# Edits to a minibinder against a LuxR-type domain

The target was a bacterial HTH luxR-type domain-containing protein.

Target sequence: MLVYLAALDSERERTKFEQVYLTYRQVMFYTANSILHDPQLAEDAVHQAFLRILDHMQNIGEVECPQTKSFVVIIVRNISINLYNSRKKKAVVSFDELENWTADTAAVPVDEVESREGYMHLMDLIDRLPEGYRSVLMLKYDNGFSTGEIASMLNLSEENVKKRLQRAKKKLEQELLTEEVNI

Starting binder sequence: GPFRVLMRALGRAREAGFTDRQLLRLDIEGVLMILRGDPDEPDDYDALSSAFDALFDEIAANQ

Backbone model:
């Protein structure tokens, strides 16, 4: 923690970052290790995630809220997937493994947030989407980040973020229209 | 973000006595309205809220 605090110029930011760290470090490690199955590599993933969070402290309003939880979990998850892929060269993490893993750790997804009156049906539909689609949709439309900011957070080009958003929107739209017909 | 603006509109519709079917309609159409917007355009939450209010009124009229 001390190394991260040295990167911040204001006492307010240091206090805010300390709260983020204490609140989320354990769930971030659990998320990382559930992907990596290697505690040392999972700690490296958590460290890289906090470095990314330092660069985006202005995007964090309240520390203990669904948006912040989603933000930190998405960051550490994507870093963990990249580390997993880089370590092996053999098995690429399949969409099925990611999807199943995400469902098994549902305590982290935004739809597990208490008292989400007003769009519970939307959250149910989003839960049925692959993790990569759900992540960009939530960052864009729940958290309110720009495509450039999402690209920086996920270490993707802005073009790749836009393409992923387009695919995710199309998939969610298909699910919504299917639900409307069946109702 | 935009989903949160929709959530507030859905809350108002629930307080106004919308049936479950009307709430579902507002939810689906509200999400589609958000998704069909230009992701490169800056968010205008006042314009979005006004658009949801118009959708709310349309659904209440049962037209």
């Amino acid at each position: 923690m001390l190394v991260y605090l040295a990167a911040l110029d204001s006492e307010r930011e240091r206090t805010k970052f300390e709260q983020v760290y204490l609140t989320y470090r354990q769930v971030m490690f659990y998320t990382a290790n559930s992907i990596l199955h290697d505690p040392q590599l999972a700690e490296d993933a958590v460290h890289q995630a906090f470095l990314r969070i330092l660069d985006h402290m202005q995007n964090i309003g309240e520390v203990e809220c669904p948006q912040t939880k989603s933000f930190v979990v998405i960051i550490v998850r994507n870093i963990s997937i990249n580390l997993y892929n880089s370590r092996k060269k053999k098995a690429v993490v399949s969409f099925d493994e990611l999807e199943n893993w995400t469902a098994d750790t549902a305590a982290v997804p935004v739809d597990e947030v208490e008292s989400r009156e007003g769009y519970m049906h939307l959250m149910d539909l989003i839960d049925r989407l692959p993790e990569g689609y759900r992540s960009v949709l939530m960052l864009k439309y729940d958290n309110g980040f720009s495509t450039g900011e999402i690209a920086s957070m996920l270490n993707l080009s802005e073009e790749n973020v836009k393409k992923r958003l387009q695919r995710a929107k199309k998939k969610l739209e298909q699910e919504l229209l299917t639900e409307e017909v069946n109702i | 973000g935009p989903f949160r603006v929709l959530m507030r509109a859905l809350g108002r519709a629930r307080e106004a006595g919308f049936t479950d079917r009307q709430l579902l309609r507002l939810d689906i159409e509200g999400v589609l309205m958000i998704l069909r917007g230009d992701p490169d355009e800056p968010d205008d939450y006042d314009a979005l809220s006004s658009a949801f209010d118009a959708l709310f009124d349309e659904i209440a009229a049962n037209q």

None of these binders was made or assayed, and all structures and binding effects are predictions.

Mutant 1. Changing binder proline 2 to glutamate and glycine 11 to alanine, both in helix 1, improved predicted binding. The starting design could not be placed reliably, whereas Glu2 now lay against target Tyr141 and formed a backbone hydrogen bond with it. Ala11 had no consistent contact, although alanine may have steadied the helix. This became the running best.

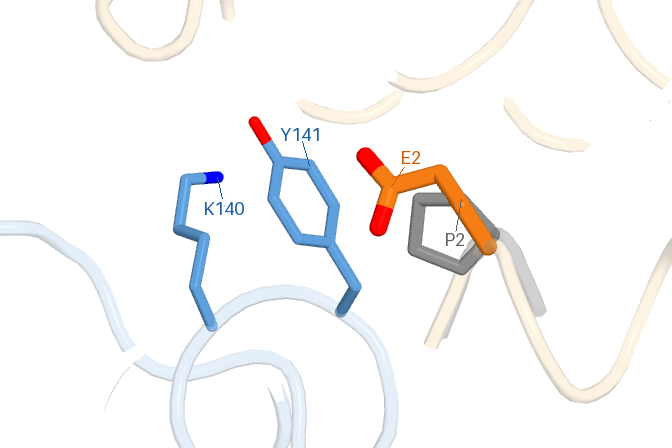
Proline 2 to glutamate near target Lys140 and Tyr141, with the old side chain gray, the new orange and target residues blue. Dashes in these pictures mark polar contacts in a single prediction; the discussion ignores those that don't recur across predictions.

Mutant 2. Arginine 4 to phenylalanine, with aspartate 27 to isoleucine in helix 2, reduced predicted binding. Arg4 had formed a salt bridge with target Asp142, which phenylalanine cannot do, while Asp27 had only grazed target His121 and Leu122. The mutant's placement was uncertain.

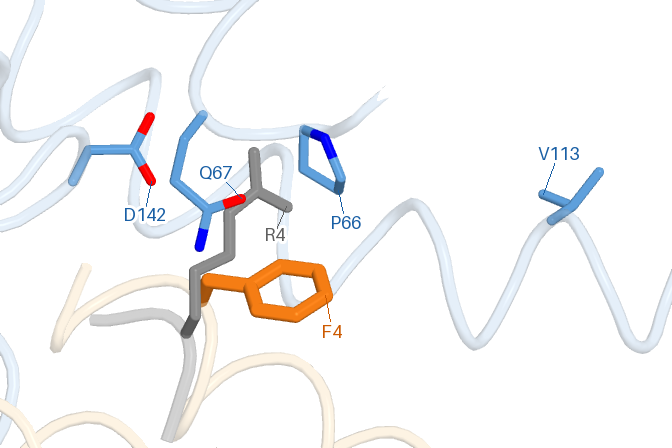
Arginine 4 to phenylalanine, with target Pro66, Gln67, Val113 and Asp142.

Mutant 3. With arginine 4 to tyrosine and arginine 36 to proline, computed binding went down sharply. No reliable complex emerged. The edits removed the charges paired with target Asp142 and Glu173, respectively, and proline may also have distorted the end of helix 2.

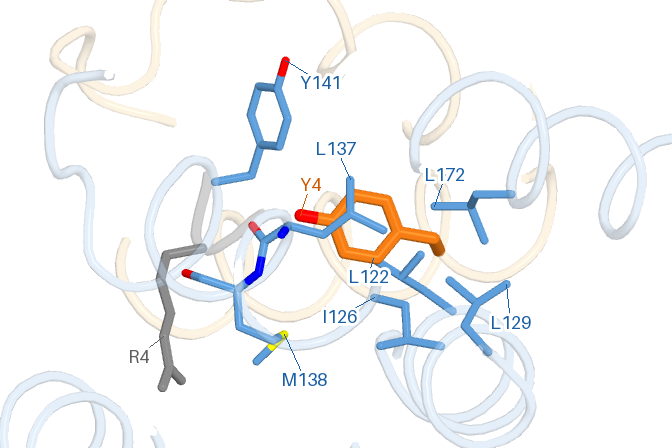
Arginine 4 to tyrosine, overlaid on the earlier complex, with target Leu122, Met138 and Tyr141.

Mutant 4. Isoleucine 28 to arginine and leucine 32 to phenylalanine were together predicted to weaken binding. In helix 2, Ile28 had rested against target Glu180, and Leu32 against target Glu173 and Leu176. The binding mode became unclear, perhaps because larger side chains fitted poorly, despite arginine's complementary charge.

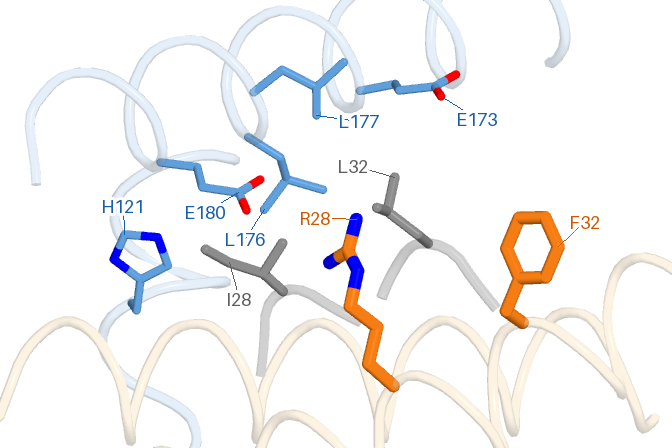
Isoleucine 28 to arginine and leucine 32 to phenylalanine, overlaid on the earlier complex, with target Glu173, Leu176 and Glu180.

Mutant 5. Glycine 1 to serine plus glutamate 2 to lysine was predicted to be strongly deleterious. Gly1 and Glu2 had made backbone hydrogen bonds with target Asp142 and Tyr141. Adding a side chain or reversing the charge may have disturbed this pairing, and no dependable arrangement remained.

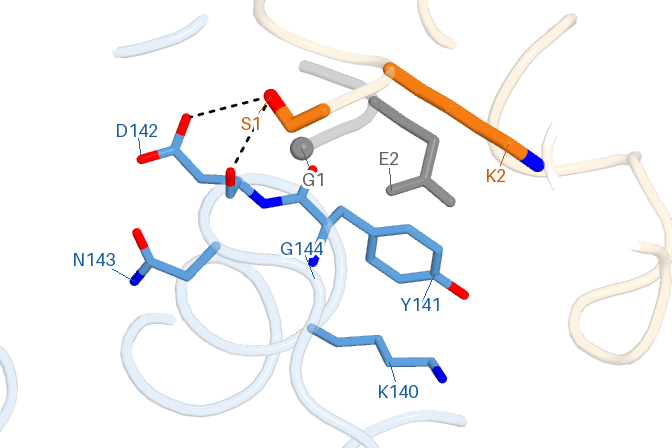
Glycine 1 to serine and glutamate 2 to lysine beside target Lys140 through Gly144.

Mutant 6. Glutamate 2 to aspartate and leucine 35 to aspartate greatly reduced predicted binding. Leu35, in helix 2, had lain against target Lys169 and Leu172, with a backbone hydrogen bond to Lys169. A carboxylate probably suited this partly nonpolar site poorly, and the shorter Asp2 may have covered less of target Tyr141. The complex was poorly defined.

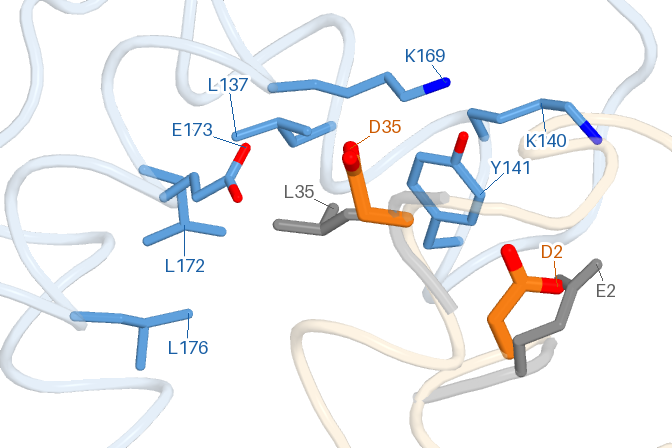
Leucine 35 and glutamate 2 to aspartate, overlaid on the earlier complex, with target Tyr141, Lys169 and Leu172.

Mutant 7. After leucine 32 to valine and arginine 36 to leucine, computed binding fell steeply. Valine has less reach toward target Glu173 and Leu176, and leucine cannot form a salt bridge with Glu173. Either change could explain why the binder lacked a clear position.

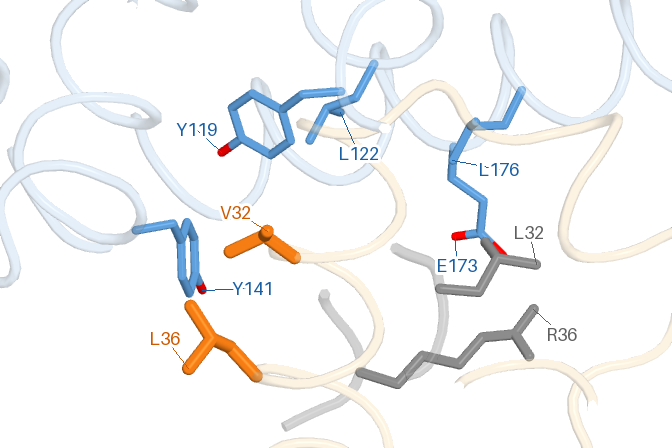
Arginine 36 to leucine and leucine 32 to valine, overlaid on the earlier complex, with target Glu173 and Leu176.

Mutant 8. Isoleucine 34 to tryptophan, arginine 36 to glutamine and aspartate 40 to leucine were predicted to weaken binding greatly. Ile34 had touched target Tyr141, where tryptophan may have been too bulky. Arg36 and the loop residue Asp40 gave up the charges paired with target Glu173 and Lys162, although Asp40 had also sat unfavorably near target Glu158. No convincing complex formed.

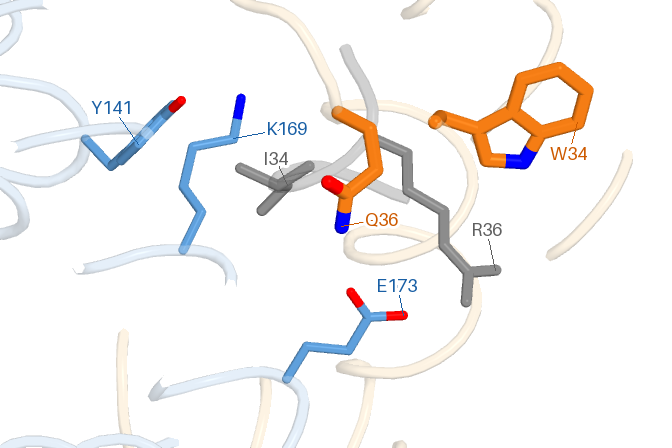
Arginine 36 to glutamine and isoleucine 34 to tryptophan, overlaid on the earlier complex, with target Tyr141, Lys169 and Glu173.

Mutant 9. Glycine 1 to serine, now with aspartate 43 to asparagine, reduced predicted binding. The binder's placement was again doubtful. Loop residue Asp43 had only brushed target Lys140 and Gly144, making the change beside target Asp142 at position 1 the likelier cause.

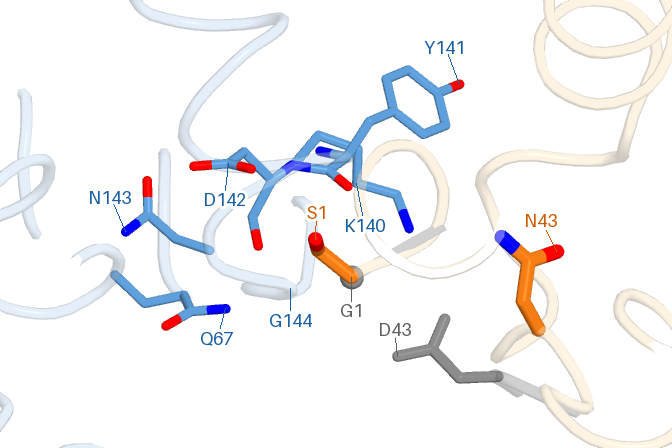
Glycine 1 to serine and aspartate 43 to asparagine, overlaid on the earlier complex, with target Lys140, Asp142 and Gly144.

Mutant 10. Arginine 14 to glutamate with leucine 24 to glutamate sent computed binding far down. Arg14, in helix 1, had lightly touched target Glu117, and Leu24, in helix 2, had met target His121 and Ile183. Charge repulsion and lost hydrophobic contact were plausible reasons for the unresolved binding mode.

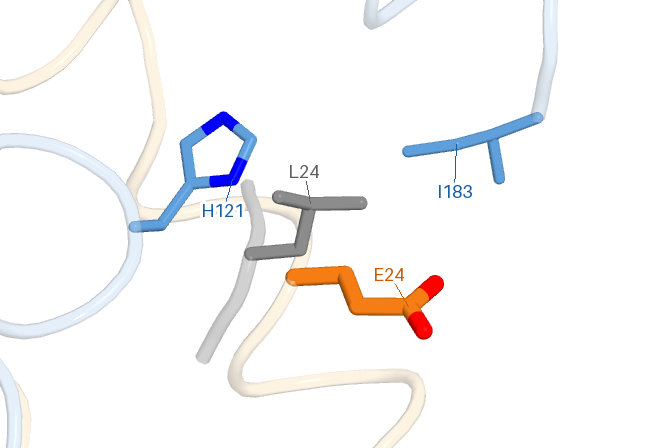
Leucine 24 to glutamate, overlaid on the earlier complex, with target His121 and Ile183.

Mutant 11. Glutamate 2 to glutamine, arginine 14 to glycine and aspartate 43 to glutamate left predicted binding essentially unchanged. Gln2 kept both interactions with target Tyr141, suggesting that negative charge was dispensable there. Glu43 gained a salt bridge with target Lys140 and Ile28 reached target Glu179, while Gly14 had no stable contact and Gly37 lost its hydrogen bond to target Lys169. Mutant 1 remained the running best.

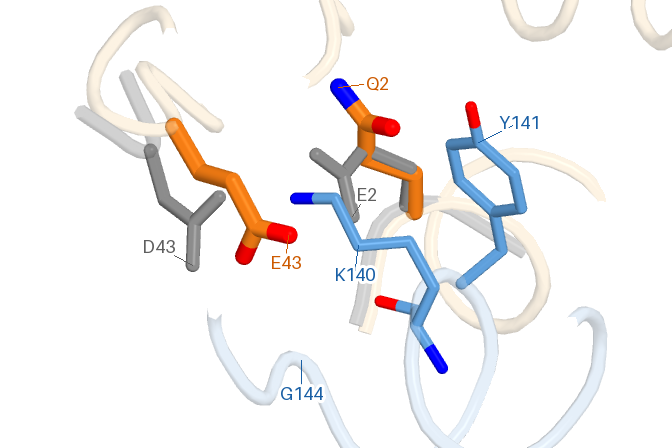
Glutamate 2 to glutamine and aspartate 43 to glutamate, with target Lys140, Tyr141 and Gly144.

Mutant 12. Glutamate 2 to arginine and leucine 24 to alanine were predicted to be highly deleterious. The binder could not be positioned with confidence. Arg2 may have been repelled by target Lys140, next to Tyr141, and alanine probably could not span target His121 and Ile183 as leucine had.

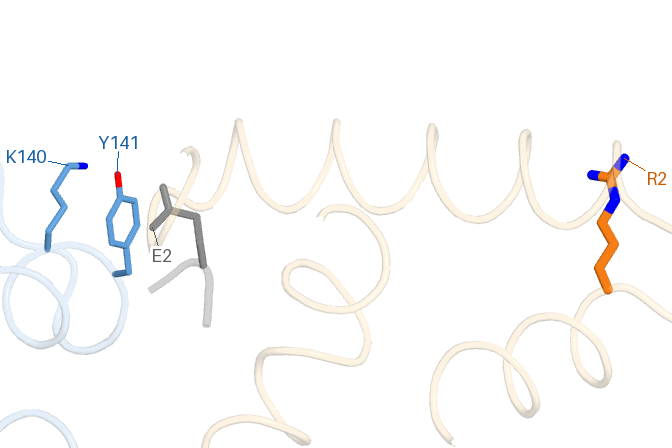
Glutamate 2 to arginine, overlaid on the earlier complex, with target Lys140 and Tyr141.

Mutant 13. Aspartate 27 to tryptophan with leucine 35 to phenylalanine was predicted to be roughly neutral. Trp27 covered target His121, Leu122, Leu125 and Leu176, and Phe35 added target Leu137, Tyr141 and Glu173 to the leucine's contacts. These gains may have been offset, since Leu32, Arg36 and Gly37 lost their interactions with target Leu176, Glu173 and Lys169, respectively. Neither edit was kept.

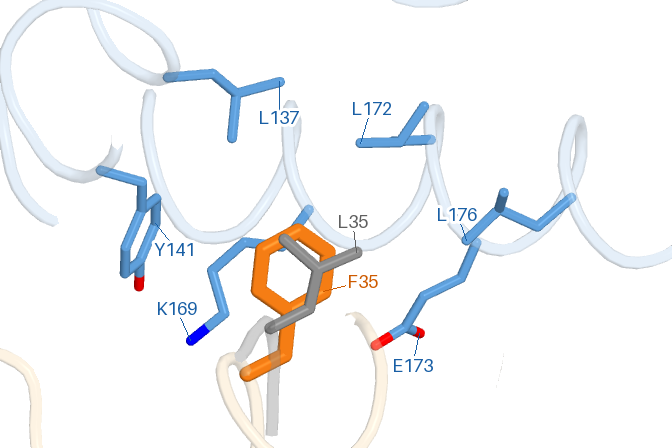
Leucine 35 to phenylalanine among target Leu137, Tyr141, Lys169, Leu172 and Glu173.

Mutant 14. Glycine 1 to proline with leucine 35 to phenylalanine reduced predicted binding markedly. No trustworthy complex was obtained. Because Phe35 had been accommodated in mutant 13, proline was the stronger suspect, possibly disrupting the backbone hydrogen bond to target Asp142.

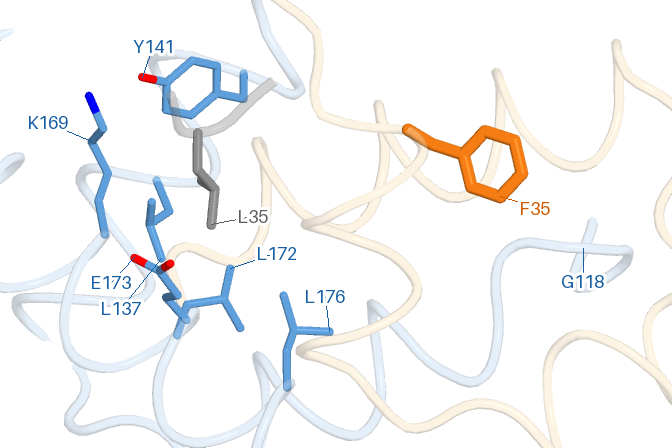
Leucine 35 to phenylalanine, overlaid on the earlier complex, with target Tyr141, Lys169 and Leu172.

Mutant 15. With arginine 36 to lysine and aspartate 43 to proline, computed binding went up substantially. Neither new residue held a lasting contact, so the salt bridge to target Glu173 was lost, although binder Arg4 gained contact with target Gln67. The contacts did not explain the gain; proline may have stiffened the loop. This became the running best.

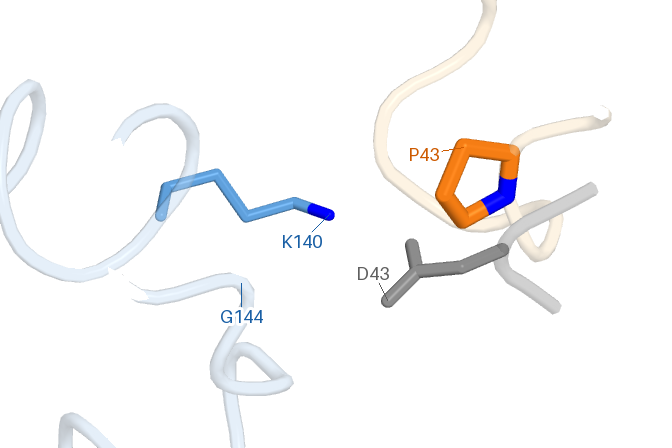
Aspartate 43 to proline near target Lys140 and Gly144.

Mutant 16. Isoleucine 34 to valine and aspartate 40 to asparagine were predicted to be about neutral. Val34 still met target Tyr141, and Asn40 touched target Lys162 without the former salt bridge, suggesting that this charge pair was not essential. Binder Phe3 lost contact with target Asp142. The edits were not retained.

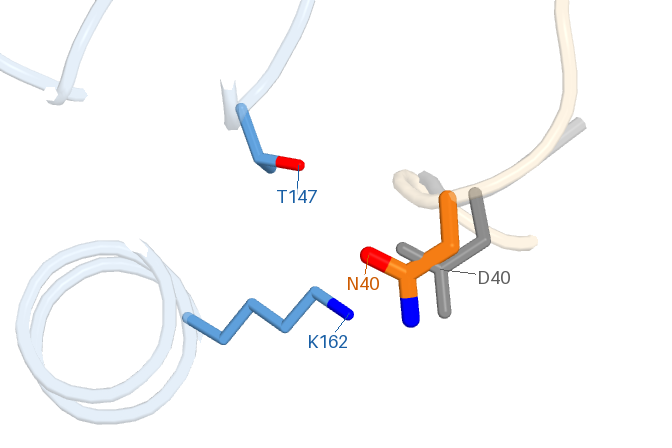
Aspartate 40 to asparagine, with target Thr147 and Lys162.

Mutant 17. Aspartate 27 to leucine and glycine 37 to glutamine improved predicted binding. Leu27 lay against target His121, as aspartate had, and Gln37 in the loop stayed marginal to target Lys169. The benefit may have been indirect: binder Arg4 gained a salt bridge with target Glu114 and a hydrogen bond to target Tyr119, although Pro39 lost its hydrogen bond to target Lys140. Both edits were carried forward.

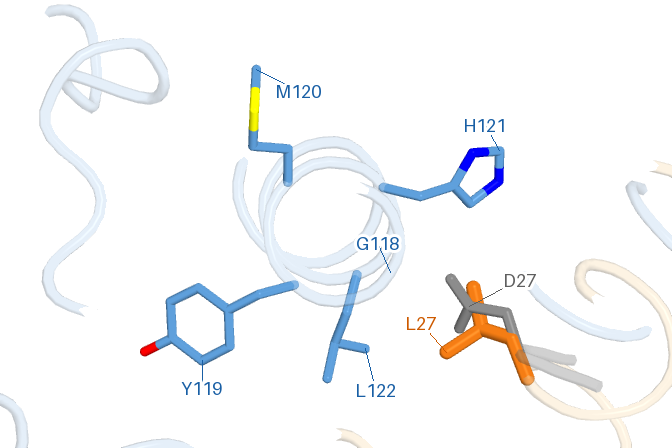
Aspartate 27 to leucine beside target Gly118 through Leu122.

Mutant 18. Glutamate 15 to arginine, arginine 25 to leucine and lysine 36 to arginine were predicted to strengthen binding. None of the replaced residues had held a persistent contact. Arg15 now skimmed target Val110 and Val113, Leu25 extended the contact of helix 2 with target Glu180 and Ile183, and Arg36 restored the salt bridge with target Glu173. Their contributions could not be separated, and all three were kept.

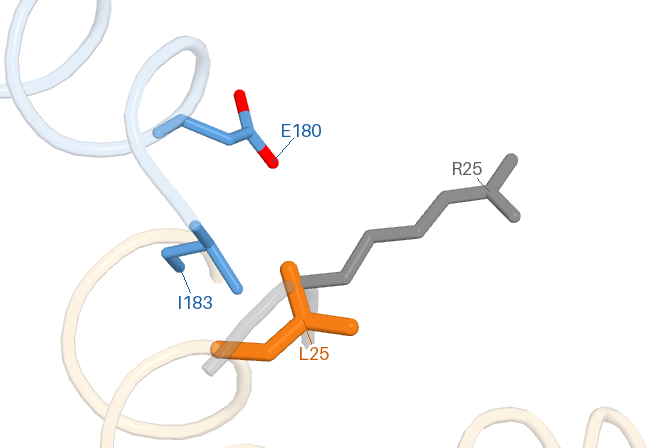
Arginine 25 to leucine, with target Glu180 and Ile183.

Mutant 18 was the best design overall, with a confidently modelled interface and far better predicted binding than the start. It carried Glu2, Ala11, Arg15, Leu25, Leu27, Gln37 and Pro43 as new residues.

Final binder sequence: GEFRVLMRALARARRAGFTDRQLLLLLIEGVLMILRQDPDEPPDYDALSSAFDALFDEIAANQ

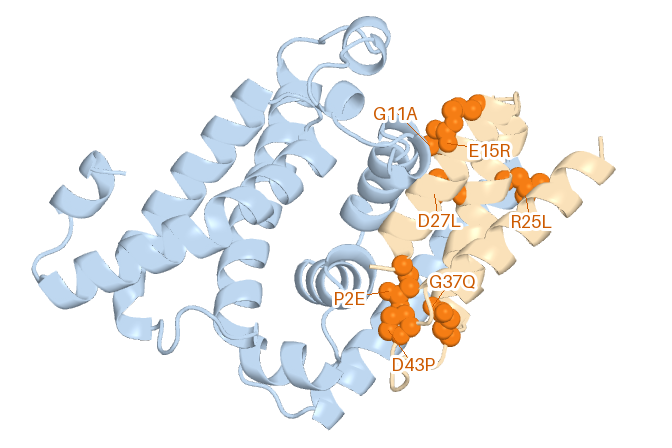
The final complex, with the target pale blue, the binder pale orange and side chains that differ from the start as orange spheres.

The predictions favored a binder whose first three residues paired through their backbone with target Tyr141 and Asp142: glycine at 1, glutamate or glutamine at 2, and Phe3 filling the site formed by target Leu122, Ile126, Met138 and Tyr141. Along helix 1, Arg4, Arg8 and Arg14 complemented target Asp142, Glu114 and Glu117, while Met7 lay against target Gly118 and Tyr119.

On helix 2, they favored aliphatic side chains: positions 24, 25, 27 and 28 near target His121 and Ile183, positions 31 and 32 against target Leu176, and positions 34 and 35 against target Tyr141 and, for 35, Leu172. Arg36 and Asp40 added salt bridges with target Glu173 and Lys162 that appeared dispensable, and Pro43 accompanied a large predicted gain.

The predictions argued against replacing Gly1 or Arg4, positive charge at 2, shrinking Leu24, resizing Leu32, tryptophan at 34, and charges at 24, 28 or 35. Every mutant combined several edits, so these preferences remain inferences.